# Editing a nanobody against a Spirochaetota Hpt domain

The starting design is a nanobody whose three binding loops sit against a largely helical surface of an Hpt domain-containing protein from Spirochaetota.

Target sequence: MMLQFWTMNNPAYPFIENLDEVLERLGGNKALLMKLLGKFGTAYRESGAELIRLLREGQREEAYRLVHSIKGVSSNLGIGALYRSAIELEQKMKSGAYDPLLPETVAFCAELDVTLKYL

Starting nanobody: QVQLQESGGGLVQPGGSLRLSCAASGRIPDPLSASWFRQAPGKEREFVAVATVGLDDTFYADSVQGRFTVSRDDAKNTVYLQMNSLKPEDTAVYYCAISALTPNDRPVQYWGQGTQVTVSA

Computed backbone of the complex, before any changes:
Amino acid sequence: MMLQFWTMNNPAYPFIENLDEVLERLGGNKALLMKLLGKFGTAYRESGAELIRLLREGQREEAYRLVHSIKGVSSNLGIGALYRSAIELEQKMKSGAYDPLLPETVAFCAELDVTLKYL
Amino acid sequence: QVQLQESGGGLVQPGGSLRLSCAASGRIPDPLSASWFRQAPGKEREFVAVATVGLDDTFYADSVQGRFTVSRDDAKNTVYLQMNSLKPEDTAVYYCAISALTPNDRPVQYWGQGTQVTVSA
Repeated sequence: MMLQFWTMNNPAYPFIENLDEVLERLGGNKALLMKLLGKFGTAYRESGAELIRLLREGQREEAYRLVHSIKGVSSNLGIGALYRSAIELEQKMKSGAYDPLLPETVAFCAELDVTLKYL
Repeated sequence: QVQLQESGGGLVQPGGSLRLSCAASGRIPDPLSASWFRQAPGKEREFVAVATVGLDDTFYADSVQGRFTVSRDDAKNTVYLQMNSLKPEDTAVYYCAISALTPNDRPVQYWGQGTQVTVSA
């Protein structure tokens, strides 16, 4: 089963890893995956900027929850690079590092931007 | 080891309603989605419904759209399937599945053992 066929006149989603496993978690439902990717794009369109603002304002709990949420959704949808960057940033946050200039923060926001460009 | 237990199945007349429940025996960290599947005698297992965590969305197979509603109660660690306007073709064993992340951030899927739903006059 090829991911490209369900994207009907759209480019493939190269950021999805392990597509067979992702589809199995969604009951084999390609239309569901497409809809969930669209909702991801809408829900998190401004989240890079929001994360930076939260960190600058010292709102640590809200910043952590935003990263944690994106981590979970990224794993469920197979957005592997974003998921891995979220893990790295979350680990830094758990150690007490809440910094908009941290390399892990910058990398996470970059991966989110890359993902959002396809959505 | 976490186990899923379905309940609420049984015999019902066409046009009737049933509510299935799926309860976990323990805590499931970081749930990602909860799904229902069914398997009728002599047929392959088919997707029925899914509720996603984080995006708060639901999807249904065409055959049940508008009649079935999936929901979650995270406080009770329970997933529900409300089945209305039941038809004989809904007769099947219904299974729940929960996808989650382990504490090591790896996807895992838990399955129940199934509950029988029979729709017959």

Residues are numbered sequentially along each chain, without an antibody scheme. All structures and binding outcomes here are computed, not measured.

The binder's CDR1 meets target H68, G72 and N76. CDR2 lies across target L32, K35, L36, K39 and V73, while CDR3 reaches target K71, Y83 and I87. Each trial edits the template, meaning the best design so far.

## L32Y

Binder L32, in CDR1, rests on target G72 and N76. Would L32Y be expected to raise or lower binding?

Lower it, most likely. No reliable pose emerges, perhaps because the ring is too bulky for a spot so close to the target's helix.

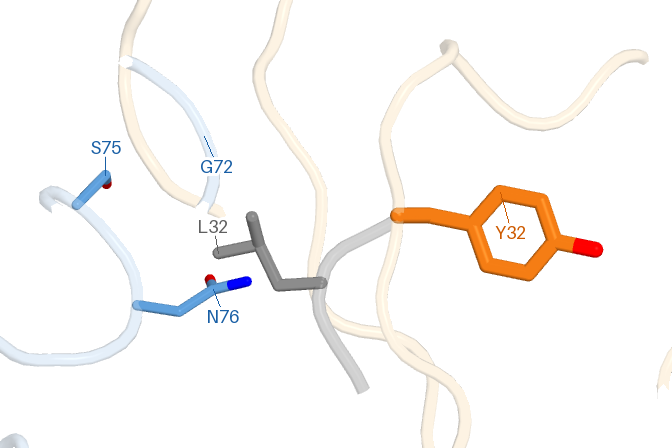
L32Y near target G72, S75 and N76, with the old side chain gray, the new one orange and target residues blue. These views use one predicted model apiece and draw its polar contacts as dashes; the text goes by what most predictions agree on, which may be fewer bonds.

## L32K

Suppose L32K puts a charge against the same target residues, G72 and N76. Would that be an upgrade?

No, a predicted downgrade. Again the complex cannot be modelled with confidence. A long, charged side chain may fit poorly where leucine lies snugly.

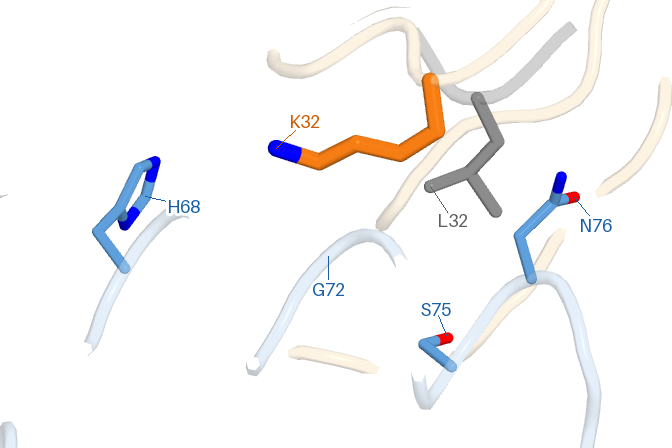
L32K near target H68, G72, S75 and N76.

## V50M

Binder V50, in CDR2, touches the target's L32. Does V50M leave binding unchanged?

No, predicted binding goes up sharply, and this becomes the template. M50 packs against target L36, suggesting that its longer, flexible chain seats the loop better on this hydrophobic patch. Binder F47 also gains target N29, binder L55 gains target Y44, and the binder's G54 backbone hydrogen-bonds to target S69.

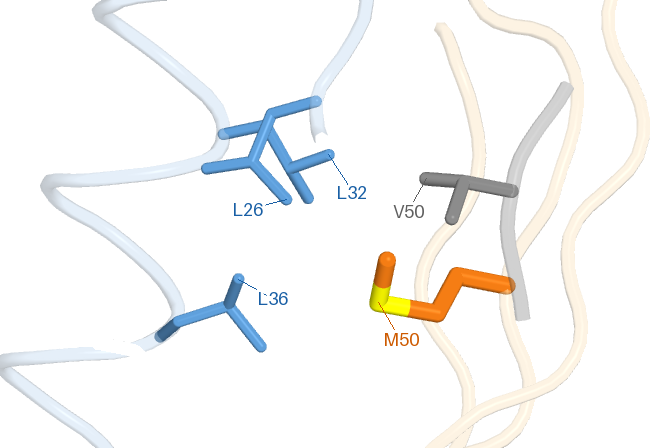
V50M with target L26, L32 and L36.

## L55N and Q109Y

Binder L55, in CDR2, lies against target K39, Y44 and V73. Binder Q109, in CDR3, touches target R25 and hydrogen-bonds to its backbone. Do L55N and Q109Y together make a better or a worse binder?

A much worse one, as modelled. The pose shifts: N55 meets target R65 and S69, Y109 hydrogen-bonds to target R25 and N76, and binder contacts with target G27 and elsewhere are lost or rearranged. This trial alone cannot separate the edits.

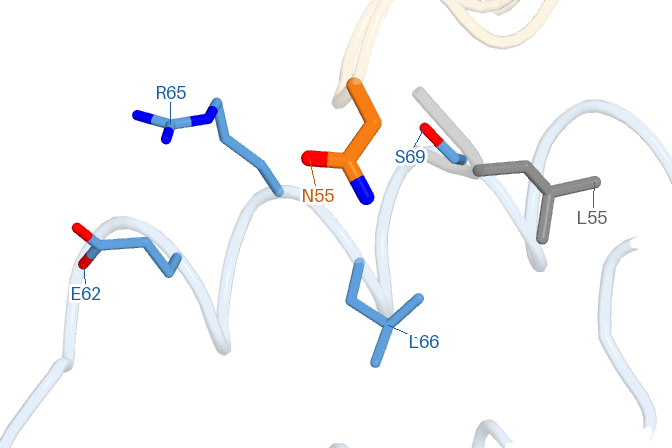
L55N with target E62, R65, L66 and S69, the old binder laid onto the new pose.

## L55N

Could L55N alone, replacing the leucine against target K39, Y44 and V73, give a tighter hold?

No, the predicted hold is far looser, so this edit suffices for a large loss. The pose again shifts, taking N55 to target R65, L66 and S69, while binder D30 loses its hydrogen bond to target H68. Leucine probably anchors CDR2 in a hydrophobic site that a polar amide cannot hold.

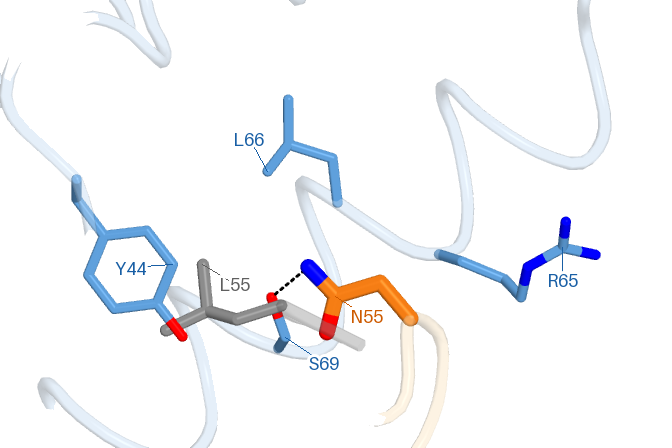
L55N with target Y44, R65, L66 and S69, the old binder laid onto the new pose.

## L55D

Binder L55 touches the positively charged target K39 as well as Y44 and V73. Would L55D be expected to raise or lower binding?

Lower it greatly, most likely. No dependable pose is found. Any attraction to the lysine seems unable to repay the cost of putting a charge among hydrophobic groups.

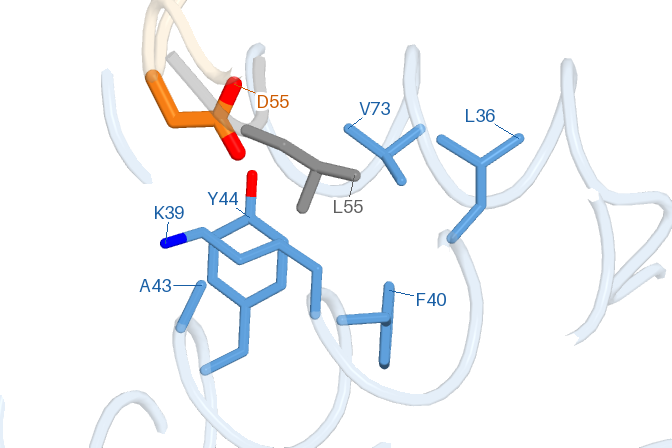
L55D with target L36, K39, F40, A43, Y44 and V73, the variant laid onto the earlier design's pose.

## S99E

Binder S99, in CDR3, only grazes target R25 and N76. Would swapping in S99E be an upgrade?

Yes, a predicted upgrade, and it joins V50M in the template. E99 still only brushes those residues, so the contacts do not explain the gain. Longer-range attraction to the positive target R25 is one possibility.

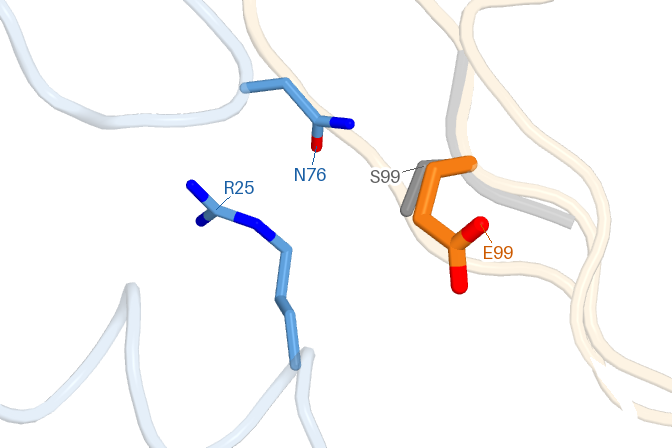
S99E near target R25 and N76.

## T52F

Binder T52, in CDR2, makes slight contact with target L36. Does T52F leave binding unchanged?

No, predicted binding goes down. F52 packs against target L36, V73, N76 and L77, but hydrogen bonds from binder G54 to target S69 and binder Q109 to target R25 disappear. The ring may wedge the surfaces apart despite its extra contacts.

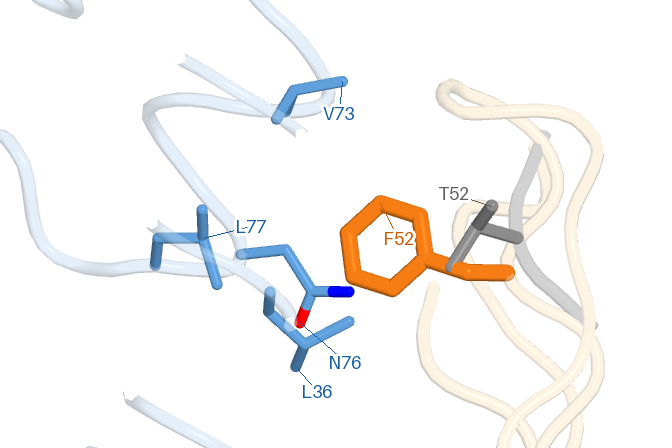
T52F with target L36, V73, N76 and L77.

## M50F and T52Y

In CDR2, binder M50 rests on target L36, which binder T52 skims. Do M50F and T52Y make a better or a worse binder?

A far worse one is predicted. Both rings contact target L36 and Y52 adds target V73, but binder G54 loses its backbone hydrogen bonds to target Y44 and S69. Crowding is plausible, though neither edit can be singled out.

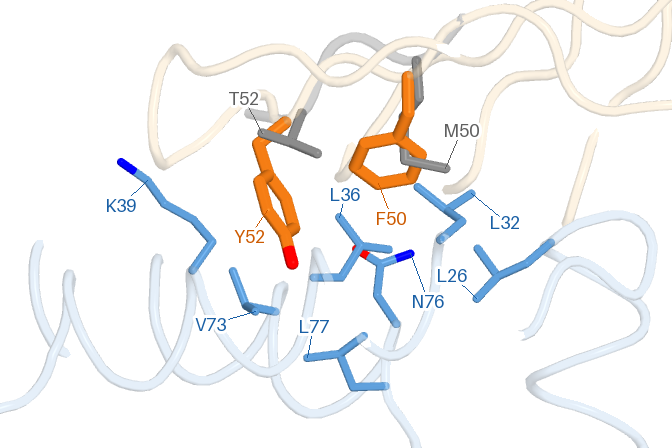
M50F and T52Y with target L26, L32, L36, K39, V73, N76 and L77.

## S33Y

Binder S33, in CDR1, hydrogen-bonds to target N76. Could S33Y tighten the hold?

No, the modelled hold is much looser. Y33 leans on target N76 without the hydrogen bond. Binder G54 loses both backbone bonds and binder L55 leaves target V73, suggesting that the added bulk disturbs neighboring CDR2.

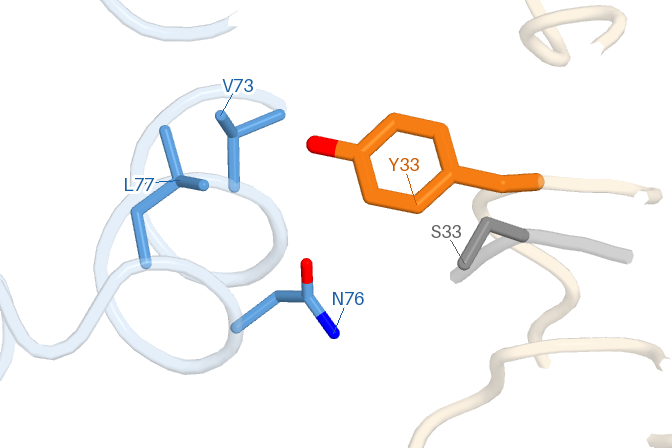
S33Y with target V73, N76 and L77.

## F59D and L101W

Binder F59, in CDR2, covers target L32, K35, L36 and K39. Binder L101, in CDR3, lightly touches target K71, G72, S75 and Y83. Would F59D with L101W be expected to raise or lower binding?

Lower it steeply, most likely. D59 forms salt bridges with target K35 and K39 but leaves target L36, while W101 packs against target K71. Binder D62 loses its own bridge to target K35, and the bond from binder G54 to target S69 breaks. The new charge pairs may not replace phenylalanine's packing, but either edit could be responsible.

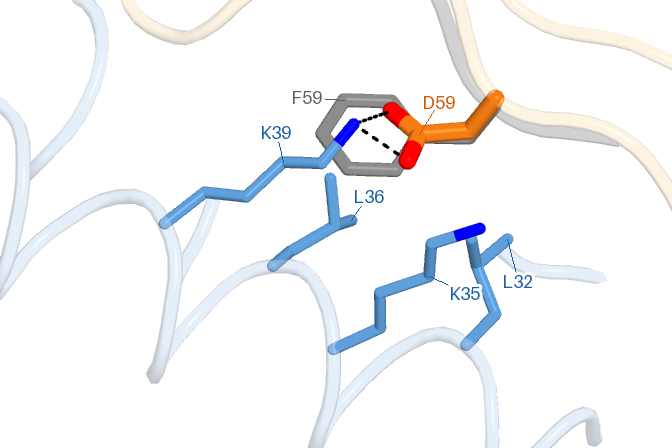
F59D with target L32, K35, L36 and K39.

## F59W

Suppose F59W puts a larger ring where binder F59 meets target L32, K35, L36 and K39. Is that an upgrade?

No, a large predicted downgrade. W59 touches the same four residues, leaving the loss unexplained by contacts. The site may favor phenylalanine's particular size and shape.

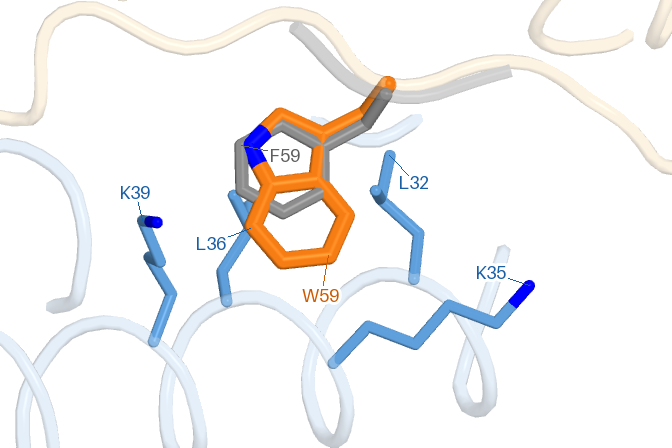
F59W with target L32, K35, L36 and K39.

## T52V and D105N

Binder T52 sits at the edge of target L36. Binder D105, in CDR3, forms a salt bridge with target K71, bonds through its backbone to target Y83 and touches target I87. Do T52V and D105N leave binding unchanged?

No, predicted binding goes up, and both enter the template. V52 lightly contacts target L36, V73 and N76, and binder M50 gains target L26, though binder Q109 loses its bond to target R25. N105 replaces the salt bridge with a hydrogen bond and keeps its other contacts. Valine may add hydrophobicity without bulk, and asparagine may ease repulsion from target E90, which lies near D105 in the starting design. Their separate contributions are unknown.

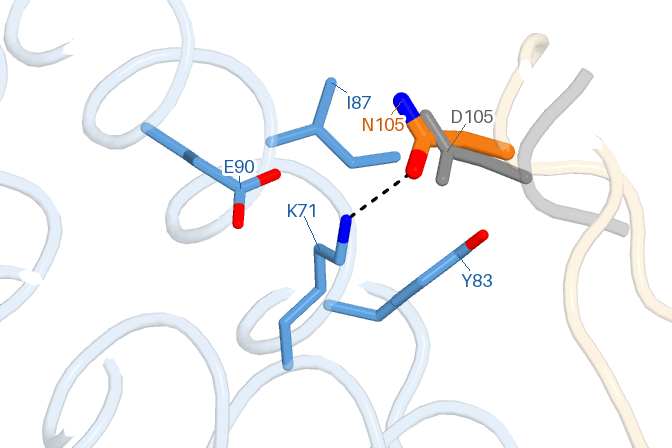
D105N with target K71, Y83, I87 and E90.

## L32T

Binder L32 still rests on target G72 and N76. Does L32T make a better or a worse binder?

Neither; predicted binding stays comparable, and the template keeps leucine. T32 touches target G72 and hydrogen-bonds to target N76, while binder L101 gains target K71. A compact polar residue apparently fits where tyrosine and lysine do not.

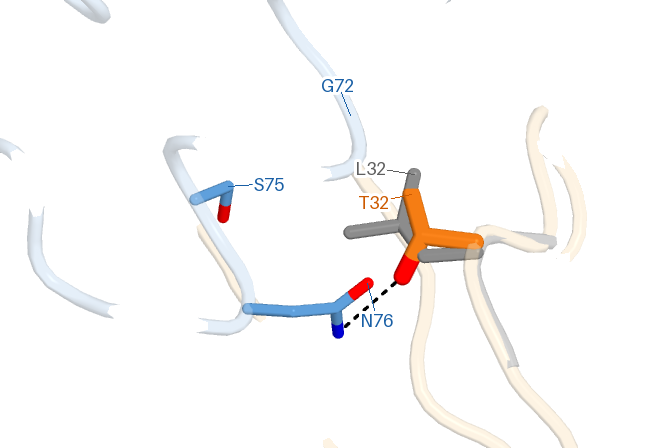
L32T with target G72, S75 and N76.

## G54L

Binder G54, in CDR2, makes backbone hydrogen bonds to target Y44 and S69. Could G54L give a tighter hold?

No, a far looser hold is predicted. L54 presses against target S69 and G72, and both bonds vanish, although binder Q109 regains its bond to target R25. Having no side chain probably lets glycine bring the backbone close enough to bond.

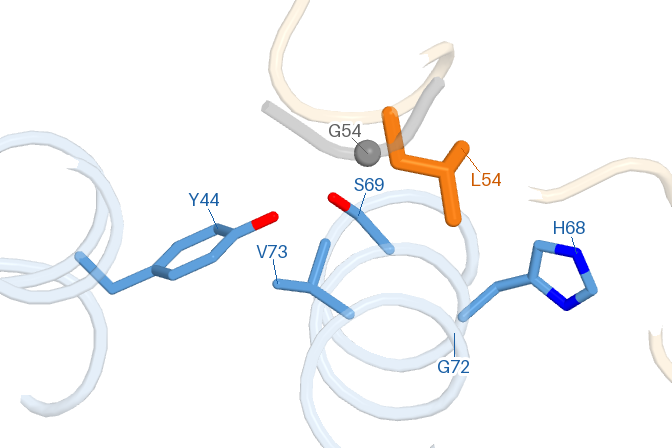
G54L with target Y44, H68, S69, G72 and V73.

## S33P and R106L

Binder S33 hydrogen-bonds to target N76, and binder R106, in CDR3, just reaches target Y83. Would S33P with R106L be expected to raise or lower binding?

Lower it substantially, most likely. P33 touches target N76 without bonding, and L106 remains marginal. Binder E99 gains bonds to target R25 and N76, but binder L32 loses target N76 and binder Y60 loses its backbone bond to target K35. Losing serine's hydroxyl may matter, as with S33Y, though the edits are not separated.

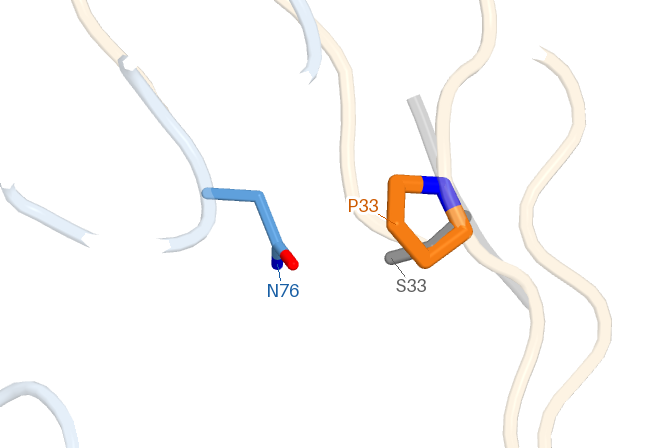
S33P with target N76.

## What this target wants

The best design carries V50M, T52V, S99E and D105N. Its predicted binding is far better than the starting design's, and its interface is modelled with confidence.

Final nanobody: QVQLQESGGGLVQPGGSLRLSCAASGRIPDPLSASWFRQAPGKEREFVAMAVVGLDDTFYADSVQGRFTVSRDDAKNTVYLQMNSLKPEDTAVYYCAIEALTPNNRPVQYWGQGTQVTVSA

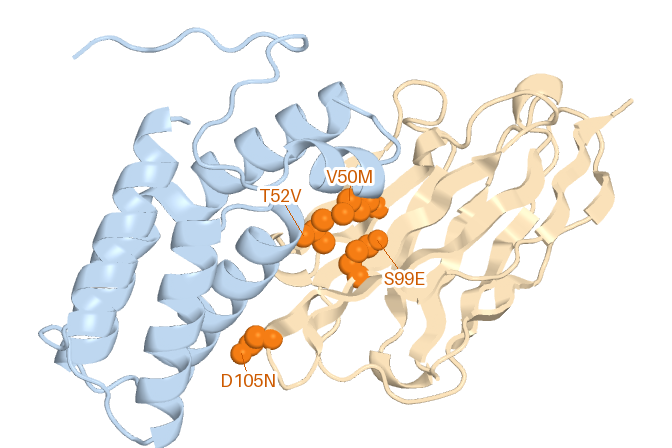
The final complex, with the target pale blue, the binder pale orange and side chains that differ from the start as orange spheres.

The predictions favor a closely fitted, hydrophobic CDR2: methionine at binder position 50 against target L26 and L36, leucine at 55 against target Y44 and V73, and phenylalanine at 59 across the helix bearing target K35 and K39. Binder D57 and D62 pair with those lysines, though neither is edited here.

Compact residues are favored nearby: glycine at binder position 54 for its backbone bonds, serine at 33 facing target N76, and leucine or threonine at 32. In CDR3, the models prefer glutamate at 99 near target R25, and asparagine at 105 together with valine at CDR2 position 52.

The predictions argue against aromatic rings at binder positions 32, 33 and 52, lysine at 32, bulk at 54, polar replacements at 55 and tryptophan at 59. Extra contacts tend not to pay when they cost the hydrogen bonds that appear to hold CDR2 in place.